Edits to a minibinder against a DapH/DapD/GlmU-related protein from Actinomycetes

Target, DapH/DapD/GlmU-related protein (possibly a single domain): MSVVCCLGGIRIGAGVMIGPKTNLVTSGHPVPPAERREYTDAAPIVLEENVWLGAAVTVLPGVTIGRNSVVGAGAVVTRDVGPNTLVTGPAADERRSWNA

Starting binder: HHLRSPRAMVAILADGSLDEAREVLEDMREMLEFVREHSDDPDLLAVMTTMFEHVQMYVEEGGVSERRRRSFRGNAPMQLEILAEVQELMRHH

Backbone model:
């Protein structure tokens, strides 16, 4: 997998397509400088190659979406998605899969 | 009216001209309208909407994005399956 873009906890593979108004949510609240502590960052959001995100999708921190998978418009992705999988709906339930 | 075959549509998105891609987009618009009006399958609607939007953006950008072409090529199995399913529904409506 080739990484095309890496932006502060987000890794985007080659051929990833992201619809309008989709939100890739990085880790938590801003930590004020006086309270900041060093600890292991949350795992990045990873969009593997050829992942398609529809419009108005929300991807939560630390989620990996496997290659060639499609996230239907409006879905909220809270857990990893395997490769070659369609997920839809508010809980991003797996709906279909196909051979690659 | 005769829709292009799913195989032809996918090939055009991967390697065709902008004019051909515009024609594919119009075929997909008709298919998406059918799904909206005649299908109770929200998953099919969601994926057709996503596919249509990405083709629409490709055409609006002038049909020159190599990133999008690579993606259309890489995700051909999904596209073929969905386009075939919708066209089969349309033939039996």
């Amino acid at each position: 997998m080739s990484v095309v873009c890496c932006l502060g906890g987000i890794r985007i593979g080659a051929g990833v397509m992201i619809g309008p108004k989709t939100n890739l949510v990085t880790s938590g609240h801003p930590v004020p400088p006086a309270e900041r502590r060093e600890y292991t960052d949350a795992a990045p959001i990873v969009l593997e190659e050829n992942v398609w995100l529809g419009a108005a999708v929300t991807v939560l921190p630390g989620v990996t979406i496997g290659r060639n998978s499609v996230v239907g418009a409006g879905a909220v992705v809270t857990r990893d998605v395997g490769p070659n999988t369609l997920v839809t709906g508010p809980a991003a339930d797996e709906r279909r899969s196909w051979n690659a | 009216h005769h829709l292009r075959s799913p195989r032809a549509m996918v090939a055009i998105l991967a390697d065709g001209s902008l004019d051909e891609a515009r024609e594919v987009l119009e075929d997909m618009r008709e298919m998406l309208e059918f799904v909206r009006e005649h299908s109770d399958d929200p998953d099919l609607l969601a994926v057709m909407t996503t596919m249509f939007e990405h083709v629409q953006m490709y055409v609006e950008e002038g049909g020159v994005s190599e990133r999008r072409r690579r993606s259309f090529r890489g995700n051909a199995p999904m596209q073929l399956e969905i386009l075939a399913e919708v066209q089969e529904l349309m033939r039996h409506h």

All structures and outcomes below reflect a model's prediction of the interface, and none was measured in a laboratory.

Round 1 tested Met78Arg in the binder's helix 4, where methionine lay against the target's Trp52, Val70 and Trp98. The variant was predicted to bind about as well as the starting design, which remained the running best. Arginine kept those contacts and added a hydrogen bond to the backbone of target Asn68. Its long, flexible stem probably stood in for methionine.

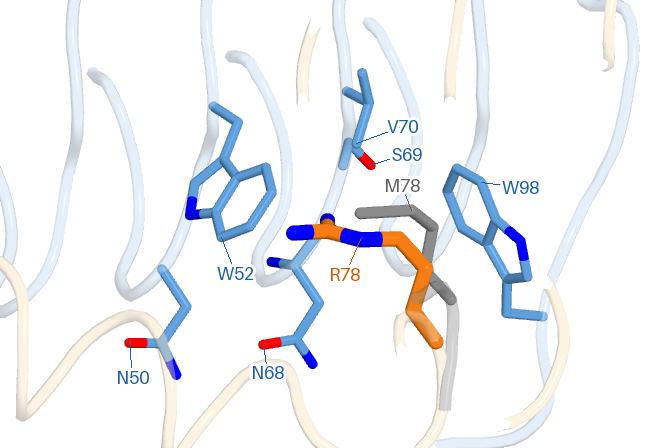
Met78Arg, with the old side chain in gray, the new one in orange and target residues, including Trp52, Asn68, Val70 and Trp98, in blue. Only one of the repeated predictions is pictured each time, with dashes for its possible hydrogen bonds; some don't hold up in repeat predictions, and the text doesn't count them.

Round 2 made Thr50Val in helix 3. Threonine had touched the target's Gly54 and hydrogen-bonded to the backbone of Ala73. Computationally, the variant compared favorably with the running best and replaced it. Valine gave up the hydrogen bond but packed against target Trp52, Gly54 and Val70. Exchanging a hydroxyl for a methyl group at nearly constant size likely suited this hydrophobic patch.

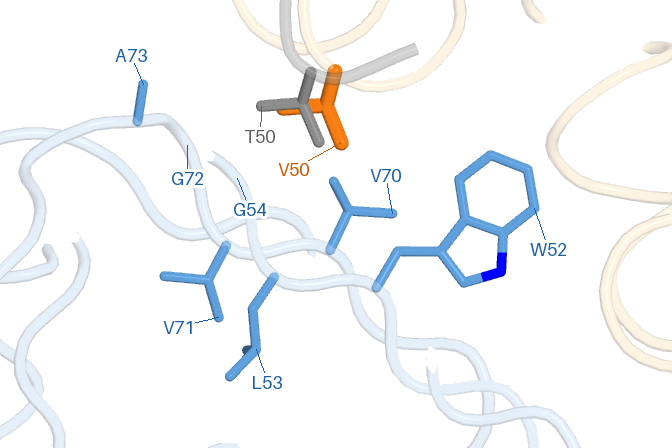
Thr50Val near target Trp52, Gly54, Val70 and Ala73.

Round 3 introduced Ser71Gln in helix 4. Serine had rested on the target's Gly15 and Met17, hydrogen-bonding to the Gly15 backbone and to Trp52. In silico, the edit looked like a downgrade and was dropped. Glutamine bonded to the backbone of target Val16 in place of serine's partners, while binder Arg67 lost its own bond there. The longer side chain may have displaced its neighbor.

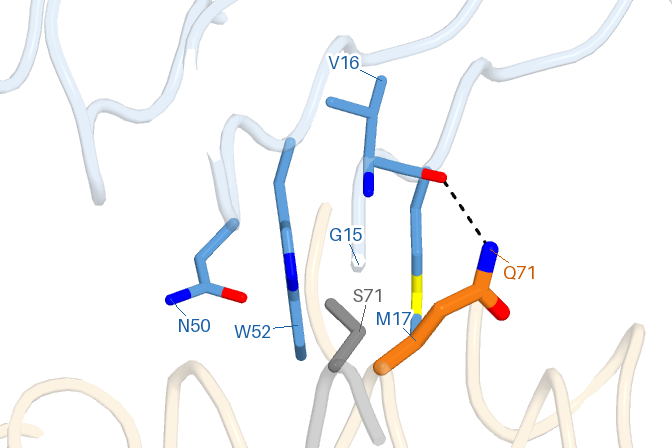
Ser71Gln beside target Gly15, Val16, Met17 and Trp52.

Round 4 tried Ser71Thr, altering the same serine that bridged the target's Gly15 and Trp52. Predicted binding was far weaker than for the running best. Threonine retained the bond to Gly15 but lost the one to Trp52, and binder Arg67 again let go of target Val16. The site appeared too tight for even an added methyl group.

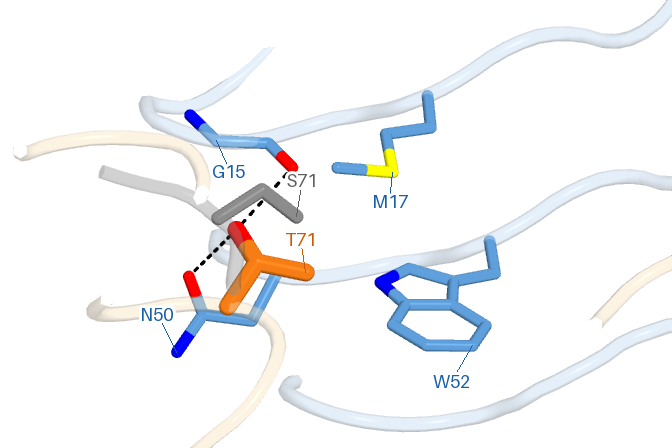
Ser71Thr beside target Gly15, Met17, Asn50 and Trp52.

Round 5 tested His54Glu in helix 3, where histidine contacted the target's Met17 and Ile18 and hydrogen-bonded to the Leu53 backbone. The variant's computed binding compared very unfavorably with the running best. The model could not place the binder reliably, leaving no contacts to interpret. Plausibly, a carboxylate was costly to bury among these nonpolar residues and could not replace the ring as a hydrogen-bond donor.

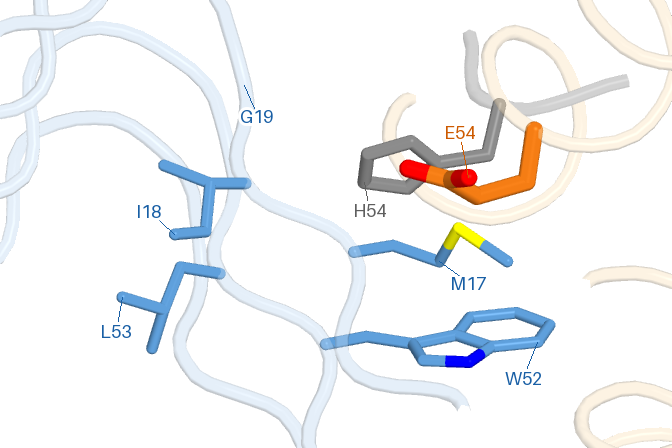
His54Glu with target Met17, Ile18, Trp52 and Leu53.

Round 6 made Val50Ser, replacing the valine seated on the target's Trp52, Gly54 and Val70. The prediction indicated a large downgrade. No dependable binding arrangement emerged. Serine is smaller and more polar than either valine or threonine, and presumably left the hydrophobic patch poorly filled.

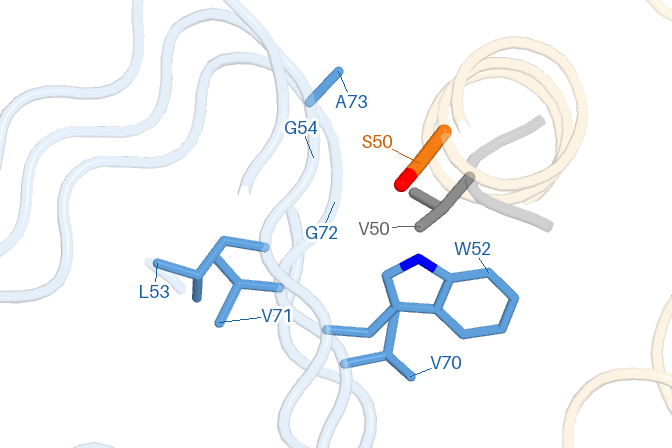
Val50Ser near target Trp52, Gly54 and Val70.

Round 7 introduced Met78Trp, at the methionine contacting the target's Trp52, Val70 and Trp98. Against the running best, the variant was expected to bind more weakly. Tryptophan reached the same residues, but binder Asn75 lost its packing and backbone hydrogen bond with target Asn68. The rigid ring may have disturbed its surroundings in a way that flexible methionine and arginine did not.

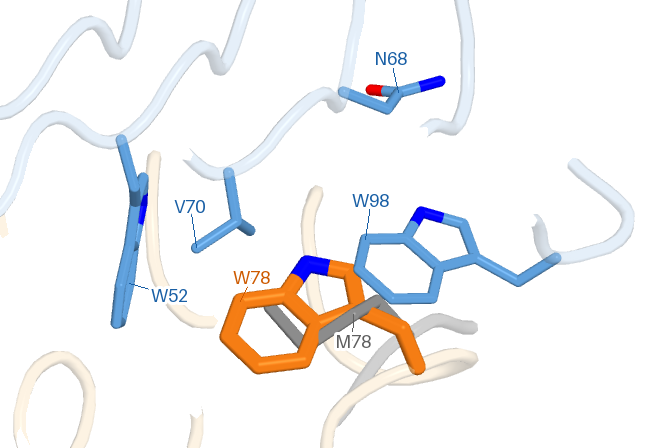
Met78Trp among target Trp52, Asn68, Val70 and Trp98.

Round 8 tried Met78Ile, again replacing the methionine that spanned the target's Trp52, Val70 and Trp98. Computationally, this binder fared worse than the running best. Isoleucine touched target Asn68 and Trp98 but missed Trp52 and Val70, and binder Asn75 again lost hold of Asn68. Hydrophobicity alone seemed insufficient here without the reach of an unbranched chain.

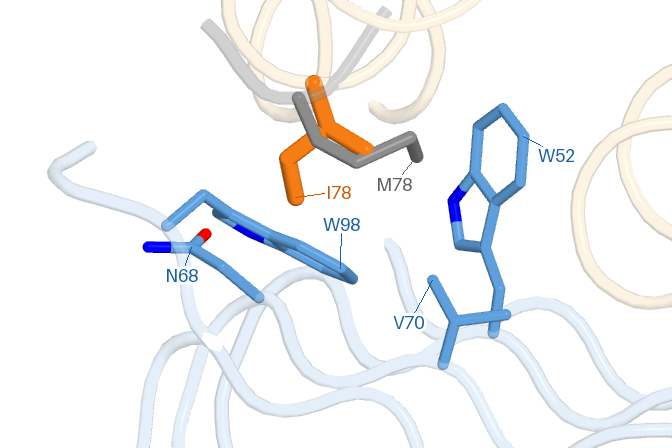
Met78Ile among target Trp52, Asn68, Val70 and Trp98.

Round 9 tested Arg67Ser in helix 4, where arginine hydrogen-bonded to the backbone of the target's Val16. In silico, the edit made no appreciable difference and was not kept. Serine only grazed target Gly15, which suggested that arginine's bond had contributed little on balance.

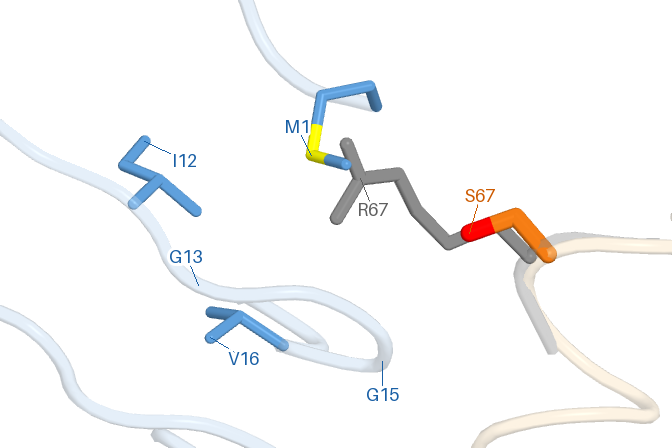
Arg67Ser near target Gly15 and Val16.

Round 10 made Pro77Ser in helix 4, at a proline in marginal contact with the target's Asn99. The variant and the running best were predicted to bind alike, so proline stayed. Serine only brushed target Asn99 and Ala100, consistent with a peripheral position where neither side chain mattered much.

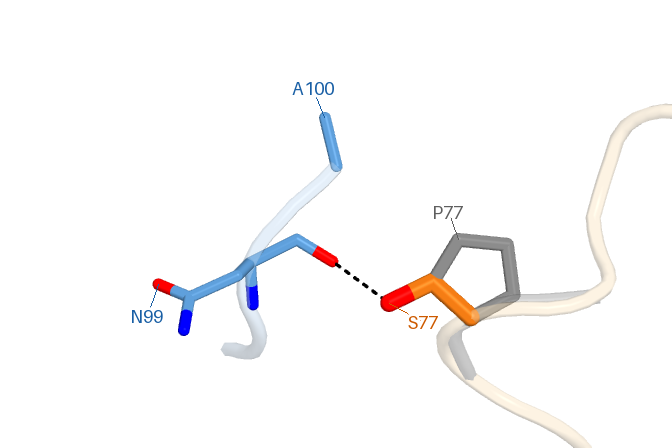
Pro77Ser next to target Asn99 and Ala100.

Round 11 introduced Gln79Lys in helix 4, where glutamine leaned on the target's Trp52. Modelled binding compared unfavorably with the running best. Lysine made no persistent target contact, and binder Asn75 lost its hydrogen bond to the backbone of target Asn50. The charged side chain probably preferred solvent to the tryptophan's surface.

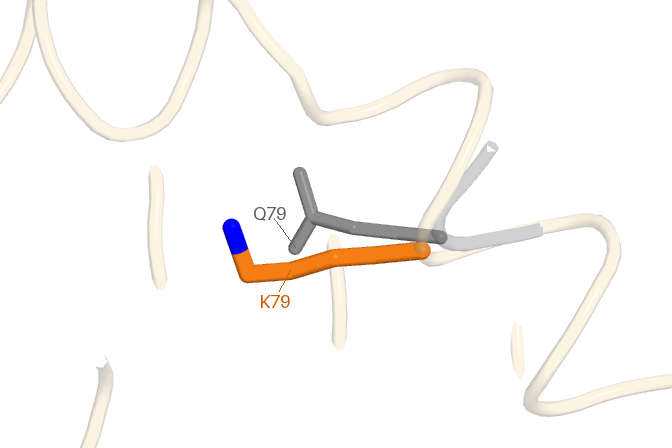
Gln79Lys, with the old binder superimposed on the new pose and no target residue close enough to be drawn.

Round 12 tried Val47Lys in helix 3, replacing a valine packed against the target's Leu86. The computed result was a large downgrade. The complex had no trustworthy pose, so the cause remained uncertain. Lysine would have brought a long, positively charged side chain into a hydrophobic contact close to the target's similarly charged Arg96.

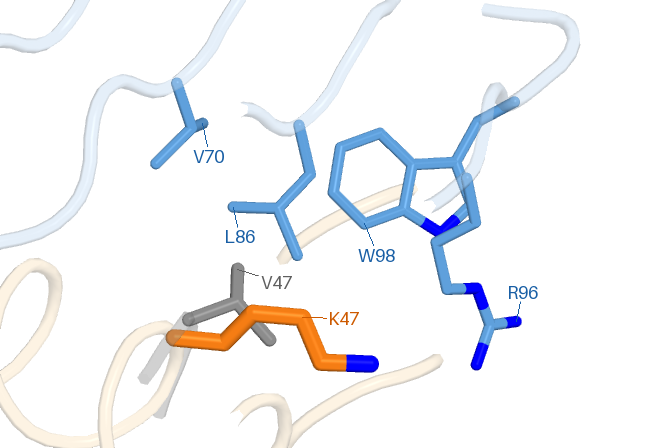
Val47Lys near target Val70, Leu86, Arg96 and Trp98.

Round 13 tested Arg67Tyr, returning to the arginine bonded to the backbone of the target's Val16. The variant was predicted to bind more tightly and became the running best. Tyrosine hydrogen-bonded to the backbones of target Gly15 and Val16 and packed against both residues. Glycine leaves the main chain exposed, and the flat ring likely covered this loop better than arginine or serine had.

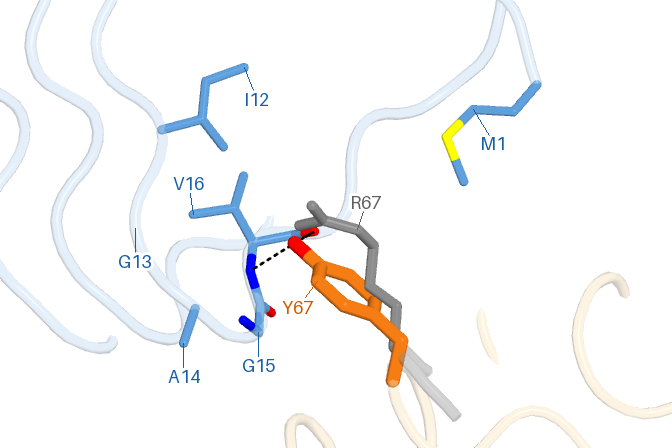
Arg67Tyr along target Gly13, Ala14, Gly15 and Val16.

Round 14 made Gln79Met, at the glutamine touching the target's Trp52. Computationally, the variant bound more favorably than the running best, and the edit was carried forward. Methionine had the same partner, and binder Met78 actually lost contact with target Val70, so the contacts alone did not explain the gain. A nonpolar, sulfur-containing chain may suit the tryptophan better than an amide or lysine's charge.

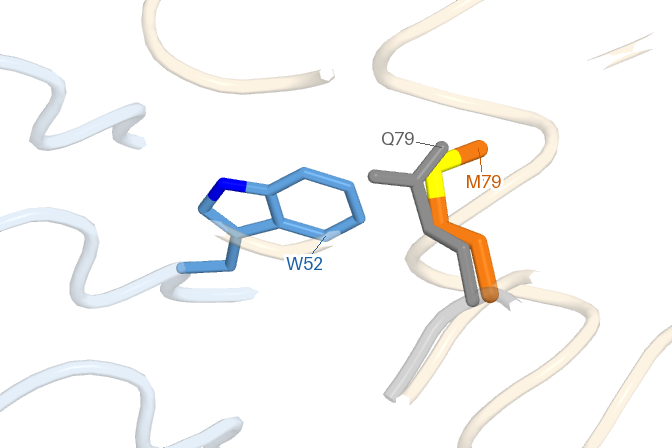
Gln79Met beside target Trp52.

Round 15 introduced Tyr67Lys, removing the ring that packed on and hydrogen-bonded to the target's Gly15 and Val16. In silico, this was a step down from the running best. Lysine preserved only the bond to the Val16 backbone, much as arginine had. This supported the inference that tyrosine's advantage lay in its fuller engagement of the loop.

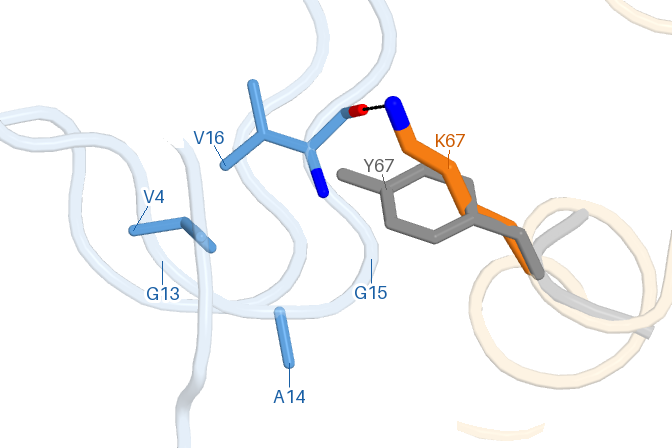
Tyr67Lys along target Gly13, Ala14, Gly15 and Val16.

Round 16 tried Asp43Phe in helix 3. Aspartate had contacted the target's Leu86, Arg95 and Arg96, forming a salt bridge with Arg95. Predicted binding was about equal to that of the running best, and aspartate was retained. Phenylalanine lost the salt bridge but extended the packing to target Thr88 and Glu94, and the two effects may have cancelled.

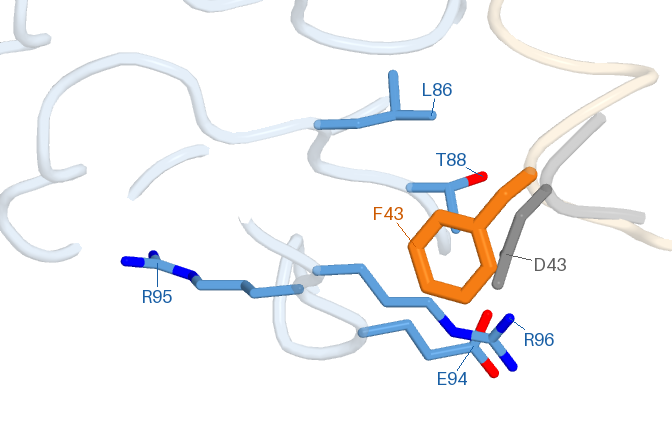
Asp43Phe with target Leu86, Thr88, Glu94, Arg95 and Arg96.

Round 17 tested Val50Tyr, at the valine nestled against the target's Trp52, Gly54 and Val70. The variant's computed binding fell far below that of the running best. The model found no convincing placement for the binder. Tyrosine was probably too bulky for a space that valine filled and serine had underfilled.

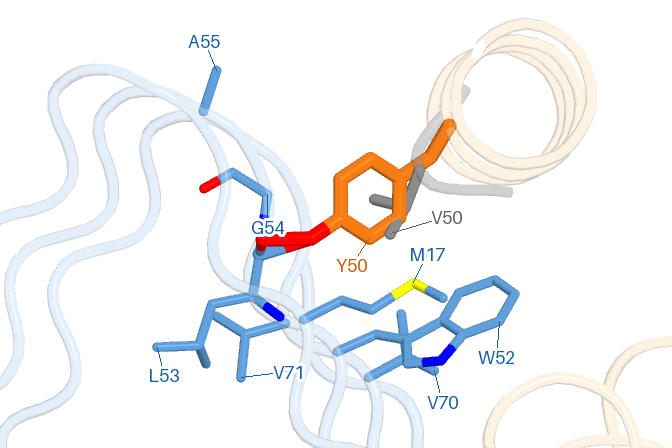
Val50Tyr near target Met17, Trp52, Gly54 and Val70.

Round 18 made Asn75Ile in helix 4. Asparagine had hydrogen-bonded to the backbone of the target's Asn50 and lain against Trp52 and Asn68. The prediction pointed to a large downgrade. Isoleucine kept that packing and reached target Val70, which binder Val50 no longer touched, but it could not make the hydrogen bond. Extra hydrophobic contact apparently did not compensate for the missing amide.

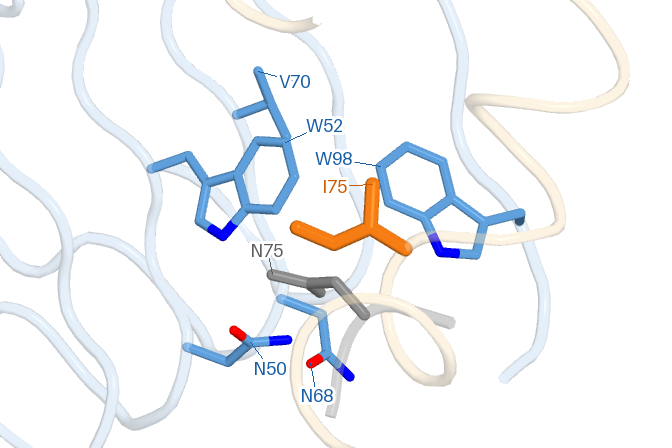
Asn75Ile among target Asn50, Trp52, Asn68 and Val70.

The best design overall was that of round 14, carrying Thr50Val, Arg67Tyr and Gln79Met. It was predicted to bind far better than the starting design, with a confidently modelled interface.

Final binder: HHLRSPRAMVAILADGSLDEAREVLEDMREMLEFVREHSDDPDLLAVMTVMFEHVQMYVEEGGVSEYRRRSFRGNAPMMLEILAEVQELMRHH

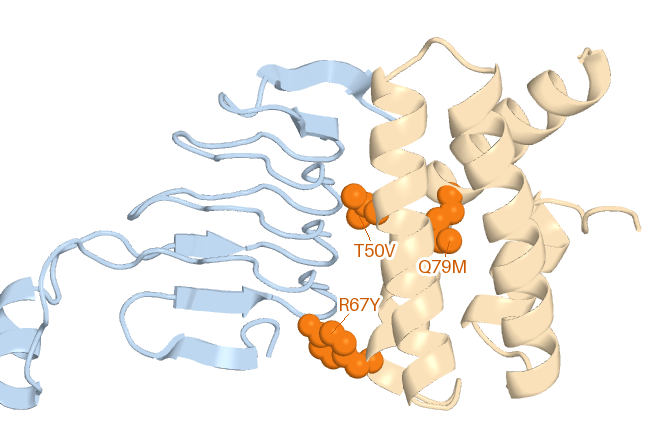
The final complex, with the target in pale blue, the binder in pale orange and side chains that differ from the start as orange spheres.

Taken together, the predictions favored a binder whose helices 3 and 4 surrounded the target's Trp52 with closely fitted side chains. The preferred nonpolar residues were a compact valine at binder position 50, methionine at 79 and a long, flexible chain at 78, where arginine also served. Valine at 47 covered target Leu86. The target's exposed backbone called for hydrogen-bonding partners: histidine at binder position 54, a small serine at 71, asparagine at 75 and tyrosine at 67, whose ring also covered the Gly15 loop. Binder positions 43 and 77 tolerated the substitutions tried, while the contacts of binder Met51 and Phe72 with Trp52 went untested.

The predictions argued against introducing charge at binder positions 47, 54 or 79, enlarging Ser71, placing a small polar or large aromatic residue at 50, using a branched or bulky residue at 78, and trading the amide of Asn75 for hydrophobic packing.